Target, an ESX-1 secretion-associated protein from Mycobacteroides (possibly a single domain): MTDLLLQVDPEALLSFAQQLEGRADDLEAGLAAQRMKVESVVARAGSMYTKDGRVSPVFKPMGSAVDKALDKAEENVSALTKTLRNDAELLREFVAAHEEAERRAVDGWEAGELQVKPRGAVA

Starting minibinder, 69 residues: MEGIDEQVDEPIEQLKDQKSSVKKAYKKVKKNKKKKSRKKGKREIDKLFKEIIKELDEMEKRMKKLKKI

Structure prediction before any mutation:
Amino acid sequence: MTDLLLQVDPEALLSFAQQLEGRADDLEAGLAAQRMKVESVVARAGSMYTKDGRVSPVFKPMGSAVDKALDKAEENVSALTKTLRNDAELLREFVAAHEEAERRAVDGWEAGELQVKPRGAVA
Amino acid sequence: MEGIDEQVDEPIEQLKDQKSSVKKAYKKVKKNKKKKSRKKGKREIDKLFKEIIKELDEMEKRMKKLKKI
């Protein structure tokens, strides 16, 4: 009945949960850095073609396509990082439940020993 | 429940679609520049396009790395 949880390595699972969160952080940071680089390039192009800092009408279709691409990437990254972080939370919850179940099994074993052998164990 | 491997496929395909849209917009910009093109403007548009595609390619690679978890 029982025992399938006794083969759990809590440190490995917690390390994996931390790895999942690190991957989410890296993906978000990468997107943010890449967005800044692209926006800087578009701003530079706009400055070169107008004295007022407005983006030249020639660049508008490309700028719009780029903005849409970046917005879609951000939406997708947000969904992916949510999945990674949810999985990390589930792993931590699994470990906590496993440790509680193991603790209860130890407590039940000690209680059974006290029932069989009369001792002043509480005292 | 779908794993992250399956969830990454659609974002990657959408990113490829967005790269295609950027390429189409770039071609329209180059077509208009050919009518009254100056060398500096044409070179800057090409440079802009390459930098943008490079970053979108890097984003695709980052998403693909999630499949190796």
């Amino acid at each position: 009945m029982t025992d399938l949880l006794l083969q759990v390595d809590p440190e490995a699972l917690l390390s994996f949960a931390q790895q999942l969160e690190g991957r989410a952080d890296d993906l978000e940071a990468g997107l943010a850095a890449q967005r800044m680089k692209v926006e800087s390039v578009v701003a530079r192009a706009g400055s070169m073609y107008t004295k007022d800092g407005r983006v030249s009408p020639v660049f508008k279709p490309m700028g719009s396509a780029v903005d849409k691409a970046l917005d879609k990437a951000e939406e997708n990254v947000s969904a992916l990082t949510k999945t990674l972080r949810n999985d990390a939370e589930l792993l931590r919850e699994f470990v906590a439940a496993h440790e509680e179940a193991e603790r209860r099994a130890v407590d039940g074993w000690e209680a059974g020993e006290l029932q069989v052998k009369p001792r002043g164990a509480v005292a | 429940m779908e794993g992250i491997d399956e969830q990454v496929d659609e974002p990657i395909e959408q990113l490829k679609d967005q790269k295609s849209s950027v390429k189409k917009a770039y071609k329209k910009v180059k077509k208009n520049k050919k009518k009254k093109s100056r060398k500096k403007g044409k070179r800057e548009i090409d440079k802009l396009f390459k930098e943008i595609i490079k970053e979108l390619d890097e984003m695709e690679k980052r998403m693909k790395k999630l499949k190796k978890i």

The site is a long, mostly helical face of the target. Hydrophobic residues run along it, from Phe16, Leu20, Leu80 and Leu84 at one end, through Leu31, Val38, Val41 and Val66, to Met48, Phe59 and the loop residue Tyr49 at the other. Polar side chains, including Gln34, Lys37, Lys72 and Asn76, line the edges. The binder lays two helices along this face. Nothing here is measured in a lab: the structures are predicted, and each effect is judged from the model's assessment of the interface. Every replacement is in the binder, and each mutant is compared with the parent sequence, the best design up to that point.

Q14E comes out ahead in the prediction. In the binder's first helix, Gln14 hydrogen-bonds to target Asn76. Glu14 keeps that bond, and also packs against target Lys72 and forms a salt bridge with it. The gain probably comes from adding a complementary charge without changing the side chain's size. This mutant becomes the parent sequence.

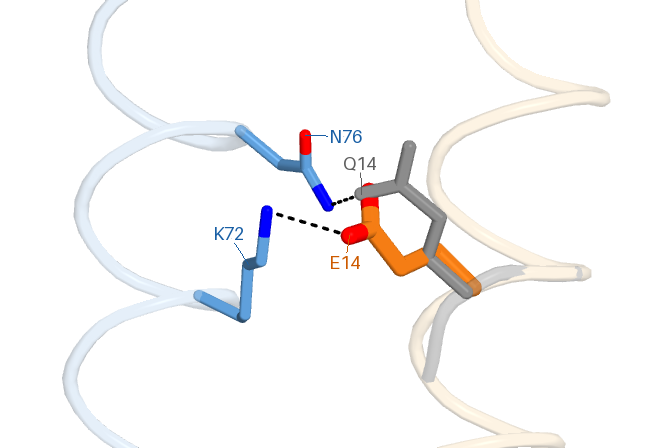
Q14E beside target Lys72 and Asn76, with the old side chain in gray, the new one in orange and target residues in blue. In every panel, a dashed line is a polar contact in that particular model; the description keeps to bonds found in a majority of the models.

E55N + L56V + M59I + R62W falls far behind, and the model cannot place it reliably. In the parent's second helix, Glu55 lies against target Lys37 and Val38, Met59 against target Leu31 and Gln34, and Arg62 against target Gly30, while Leu56 only grazes target Ala69. Valine and isoleucine branch close to the backbone and may fit this stretch poorly, but no single replacement can be blamed.

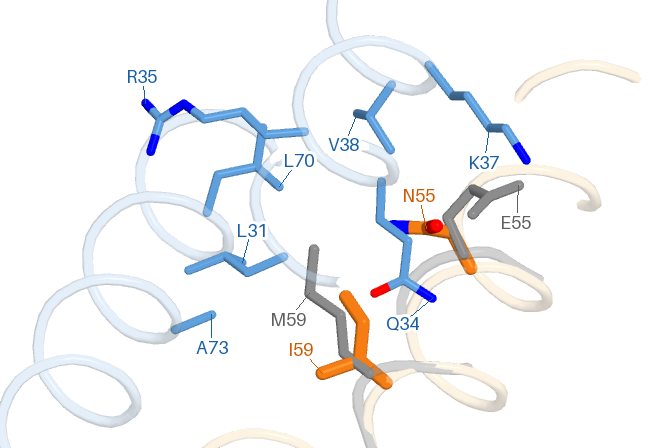
M59I and E55N laid onto the parent's pose, near target Leu31, Gln34, Lys37 and Val38.

E14N + R62Y also ends up far behind, with no dependable binding mode. Asparagine is shorter than binder Glu14 and uncharged, so it cannot keep the salt bridge to target Lys72. Tyr62 would put a rigid ring where a flexible arginine rests on target Gly30. Either could contribute.

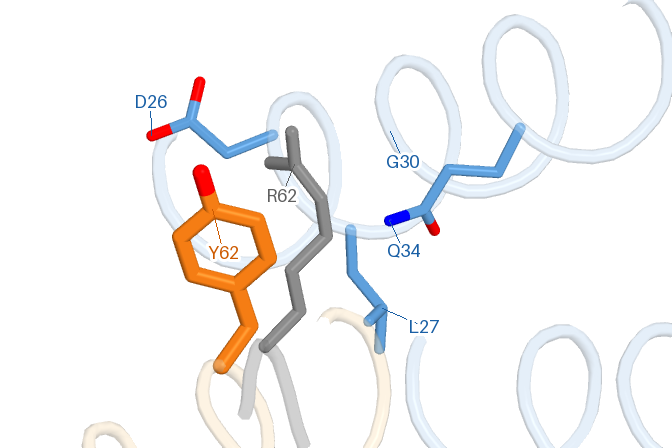
R62Y laid onto the parent's pose, near target Asp26, Leu27, Gly30 and Gln34.

With Q7L + R38V + G41L + M59S, the prediction drops far behind and the placement is uncertain. Leucine cannot make the side-chain hydrogen bond from binder Gln7 to target Thr83, and serine offers little of the surface that Met59 presents to target Leu31 and Gln34. Binder Gly41 just brushes target Tyr49, and Arg38, in the binder's loop, has no consistent partner.

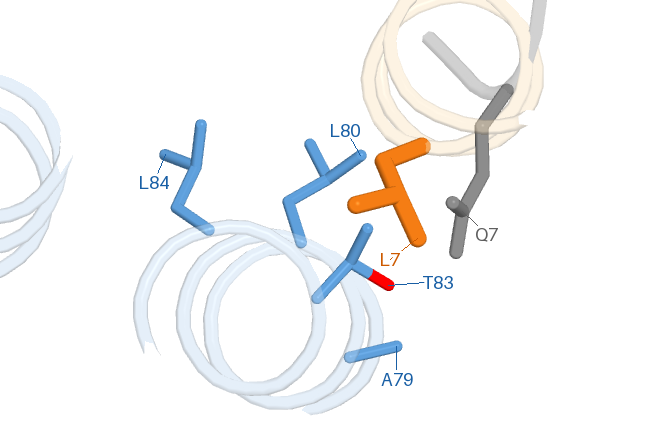
Q7L laid onto the parent's pose, near target Ala79, Leu80, Thr83 and Leu84.

Q18I + E51F trails the parent by a wide margin and yields no trustworthy complex. Binder Gln18 lies against target Ala69 and Lys72, while Glu51 packs on target Val41 and pairs with target Arg44. Both new residues are hydrophobic, which may be a poor match for these charged edges, and phenylalanine rules out the salt bridge.

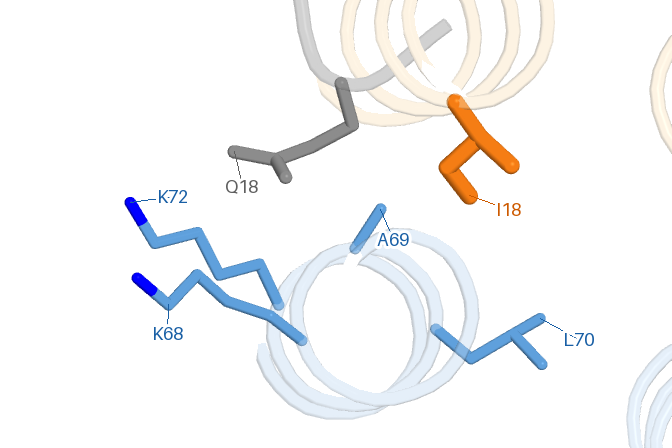
Q18I among target Lys68, Ala69, Leu70 and Lys72.

A25S + I45V + L48I + L66I comes out far behind. Ser25 keeps target Met62 but loses target Pro61. Val45 and Ile48 both pick up target Phe59, and Val45 adds a backbone hydrogen bond with target Tyr49. The biggest shift is at binder position 66, where leucine reaches target Arg23, Leu80 and Leu84 but isoleucine meets only target Leu27. That lost packing is a plausible cause, though it is not tested alone.

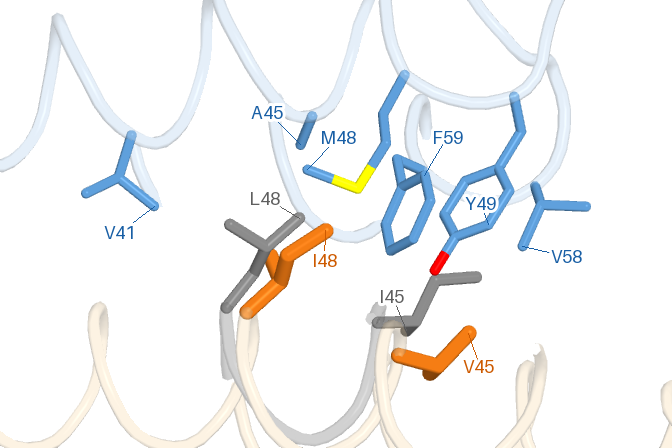
L48I and I45V near target Val41, Ala45, Tyr49 and Phe59.

L66Y by itself puts the design far behind, leaving the model unsure where the binder sits. Tyrosine brings a larger, flat ring and a hydroxyl to the space by target Arg23, Leu80 and Leu84. Together with the isoleucine mutant, this suggests that the spot selects for leucine's shape and that hydrophobic bulk is not enough.

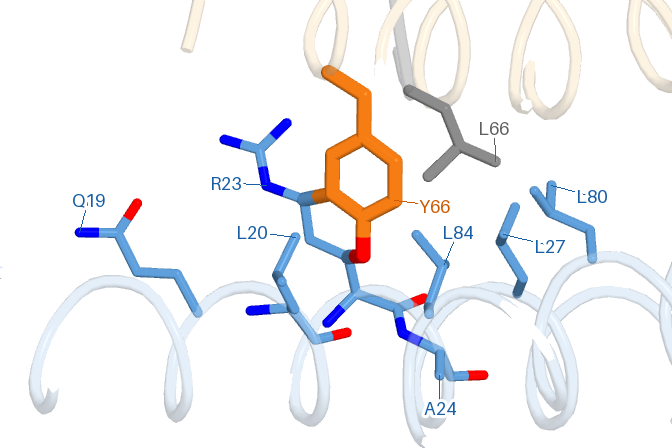
L66Y among target Leu20, Arg23, Leu27, Leu80 and Leu84.

I45M + K65S moves ahead in the prediction. Binder Ile45 packs only on target Tyr49, whereas the longer, more flexible Met45 spreads across target Ala45, Met48, Tyr49 and Phe59. Lys65 scarcely reaches target Arg23, while Ser65 makes a backbone hydrogen bond with it and removes a positive charge from its vicinity. Binder Glu55 and Arg62 also gain hydrogen bonds to target Gln34. Either replacement could account for the gain, and both enter the parent sequence.

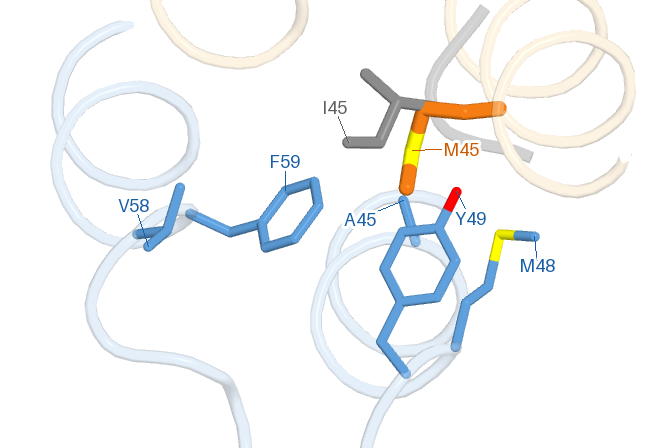
I45M near target Ala45, Met48, Tyr49 and Phe59.

M45Y + E55D lands far behind. Tyr45 keeps most of methionine's partners but loses target Met48. The shorter Asp55 forms a salt bridge with target Lys37, yet gives up the hydrogen bonds to target Gln34 and the packing on target Val38. Binder Ala25, Leu48 and Arg62 lose contacts too, so the new ion pair apparently cannot offset a looser fit.

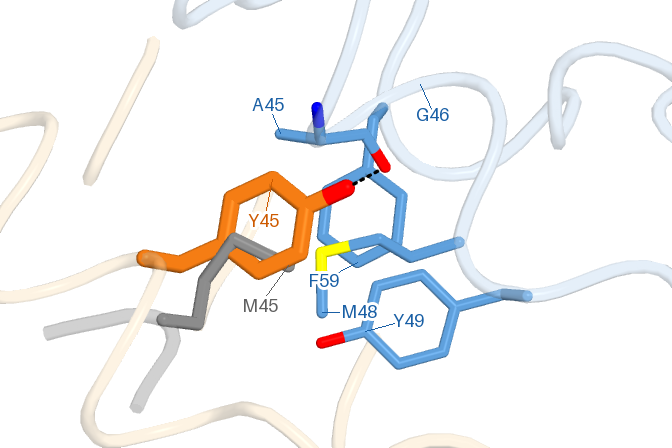
M45Y near target Ala45, Met48, Tyr49 and Phe59.

N32H comes out about level with the parent. Binder Asn32 is at the limit of contact with target Val58, and histidine packs against it properly. Binder Glu55 also gains a salt bridge to target Lys37. These additions make no clear difference, and the parent sequence stays as it is.

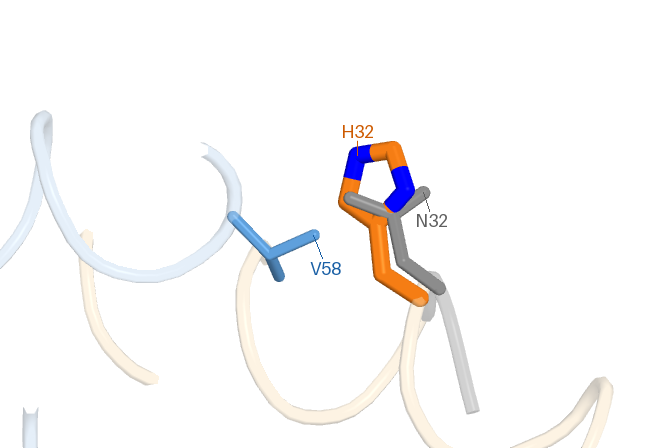
N32H beside target Val58.

L48S + E55W finishes behind. Binder Leu48 covers target Val41, Arg44 and Ala45, and serine retains only Val41. Trp55 reaches target Leu31, Gln34, Leu70 and Ala73 and hydrogen-bonds to the backbone of target Gly30, but binder Met59 loses its hold on Leu31 and Gln34. The large ring seems to take over a neighbour's place, so its new contacts are partly an exchange.

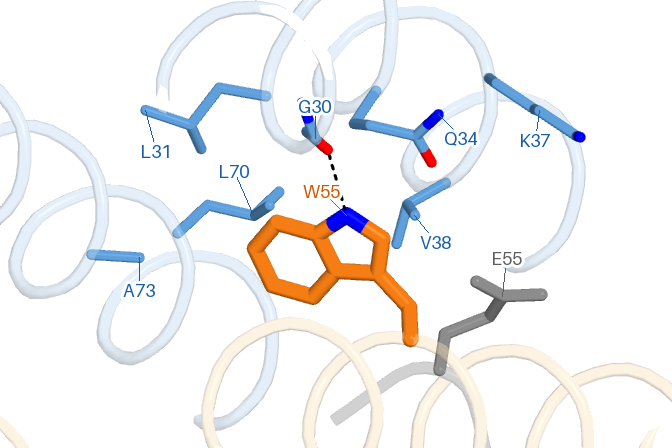
E55W among target Gly30, Leu31, Gln34, Leu70 and Ala73.

The prediction also puts V22I + M45A + E55S + I69Y behind. Ile22 touches target Ala65 and Val66 just as valine does. Ala45 keeps only target Phe59, and Ser55 still bonds to target Gln34 but loses target Val38. At the binder's tip, Ile69 rests on target Phe16, Leu20 and Arg23, whereas tyrosine finds no stable contact. The cost may be spread over these thinned patches.

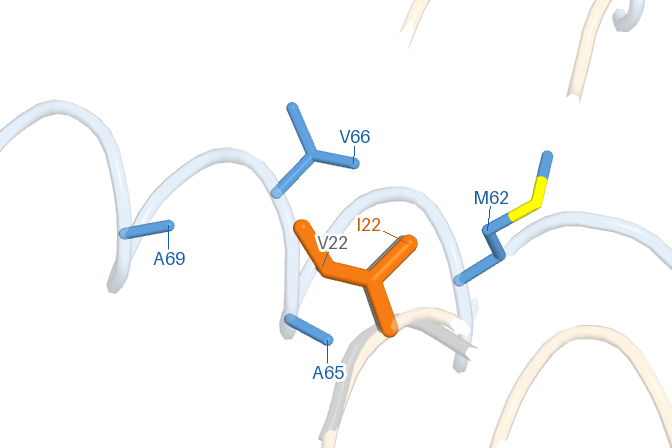
V22I near target Met62, Ala65, Val66 and Ala69.

V29T + L48A + E55D + M59G drops far behind, without a reliable docked structure. Threonine puts a hydroxyl where binder Val29 meets target Phe59, and the other replacements shorten side chains along the second helix. Glycine removes everything that Met59 packs against target Leu31, Gln34 and Leu70, and it also tends to destabilize helices.

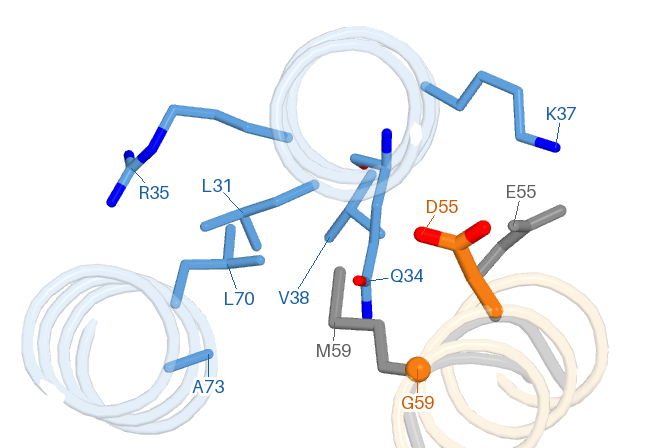
E55D and M59G near target Leu31, Gln34, Lys37, Val38 and Leu70.

I52W leaves the design far behind. Binder Ile52 nestles among target Val38, Val41, Val42 and Val66, while tryptophan contacts only Val38. Binder Ala25, Leu48 and Glu55 each lose a packing partner, although Met45 and Glu55 find new ones. The indole is probably too large for this valine cluster and shifts the surrounding interface.

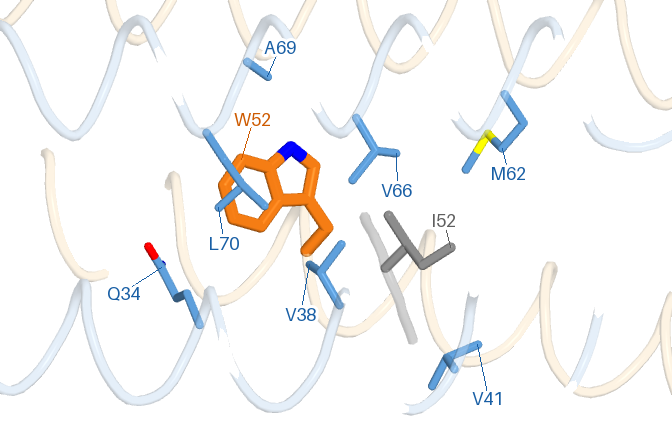
I52W near target Val38, Val41, Met62 and Val66.

R62A makes no clear difference in the prediction. Binder Arg62 packs on target Gly30 and hydrogen-bonds to target Gln34, whereas alanine only skims target Leu27. Binder Glu55 trades its own bonds to Gln34 for a salt bridge with target Lys37. The arginine and this hydrogen-bond network therefore look dispensable, but the parent sequence is kept.

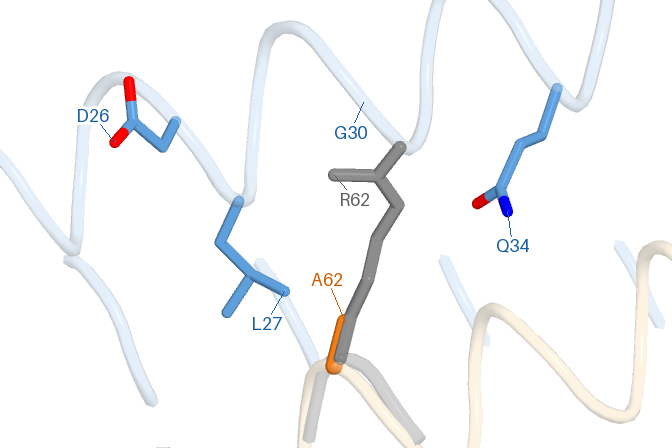
R62A near target Asp26, Leu27, Gly30 and Gln34.

Q18M + M45R comes out far behind, and the model settles on no convincing arrangement. Methionine removes the polar tip of binder Gln18, which lies by target Lys68, Ala69 and Lys72. Arginine brings a charge into the largely nonpolar patch of target Ala45, Met48, Tyr49 and Phe59. Both are plausible mismatches, and this mutant cannot separate them.

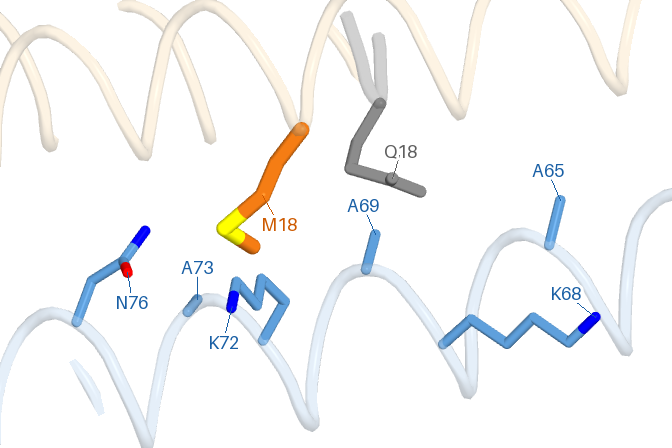
Q18M near target Ala65, Lys68, Ala69 and Lys72.

E55K alone sends the design far behind. Lys55 still packs on target Val38 and also lies against target Gln34 and Lys37, but the hydrogen bonds from binder Glu55 and Arg62 to Gln34 are gone, as is the contact of binder Ile4 with target Thr83. Since R62A loses the Gln34 bonds at no clear cost, repulsion from Lys37 is the likelier explanation.

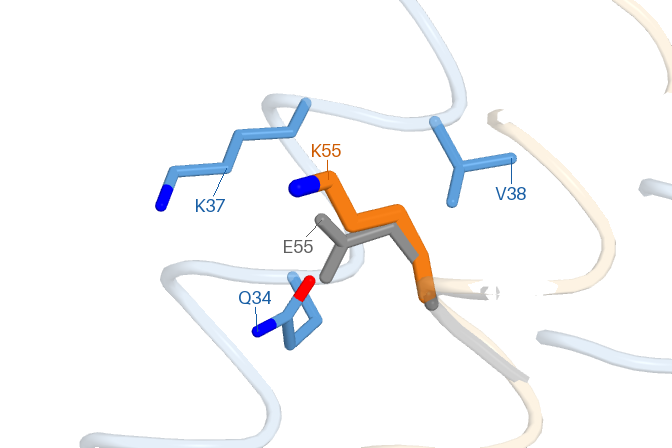
E55K beside target Gln34, Lys37 and Val38.

P11S + Q18E + A25Q + K33L comes out ahead. Ser11 keeps proline's contact with target Asn76 and adds a backbone hydrogen bond, and removing a proline may steady the first helix. Glu18 has the same partners as glutamine, target Lys68, Ala69 and Lys72, and its charge should suit the lysines, although no salt bridge appears. Gln25 extends from target Met62 to Pro61, and Leu33 replaces lysine against target Tyr49. Elsewhere, binder Val29 gains target Met62, Glu55 pairs with target Lys37, and Val8 loses target Leu80. The credit cannot be divided, and the whole set is kept.

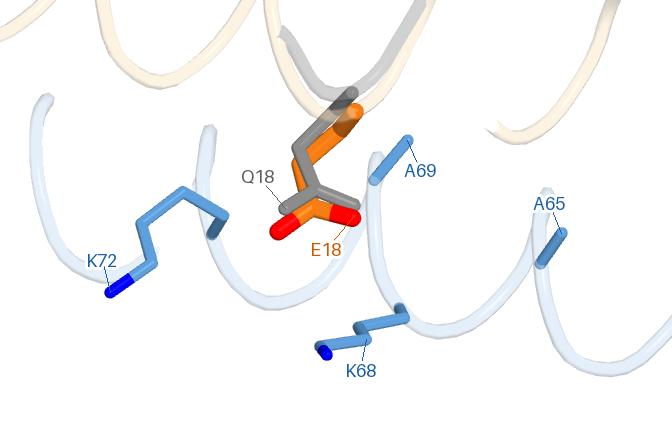
Q18E near target Ala65, Lys68, Ala69 and Lys72.

That mutant is the best design overall, carrying P11S + Q14E + Q18E + A25Q + K33L + I45M + K65S. It comes out far ahead of the starting design, with a confidently predicted interface.

Final sequence: MEGIDEQVDESIEELKDEKSSVKKQYKKVKKNLKKKSRKKGKREMDKLFKEIIKELDEMEKRMKSLKKI

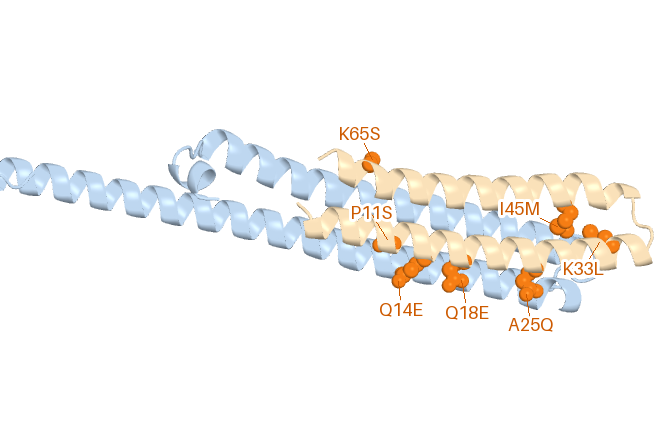
The final complex, with the target in pale blue, the binder in pale orange and side chains that differ from the start as orange spheres.

The predictions favor a closely fitted row of aliphatic side chains on the binder's second helix. The clearest cases are Ile52 in the target's valine cluster and Leu66 against target Leu80 and Leu84, where a large aromatic is very costly at either position. Mutants with several replacements also support a flexible Met45 by target Tyr49 and Phe59, Leu48 on target Val41, Met59 on target Leu31, and Ile69 by target Phe16 and Leu20.

Along the target's lysine-bearing edges, the predictions favor glutamate: at binder position 14 for Lys72 and Asn76, at 55 for Gln34 and Lys37, and less certainly at 18. Binder positions 32 and 62 tolerate the single replacements tried. The main things to avoid are a positive charge at 55 and oversized rings at 52 or 66. On weaker evidence, the predictions also disfavor hydrophobic residues at 18 and 51 and shortened side chains along the hydrophobic row.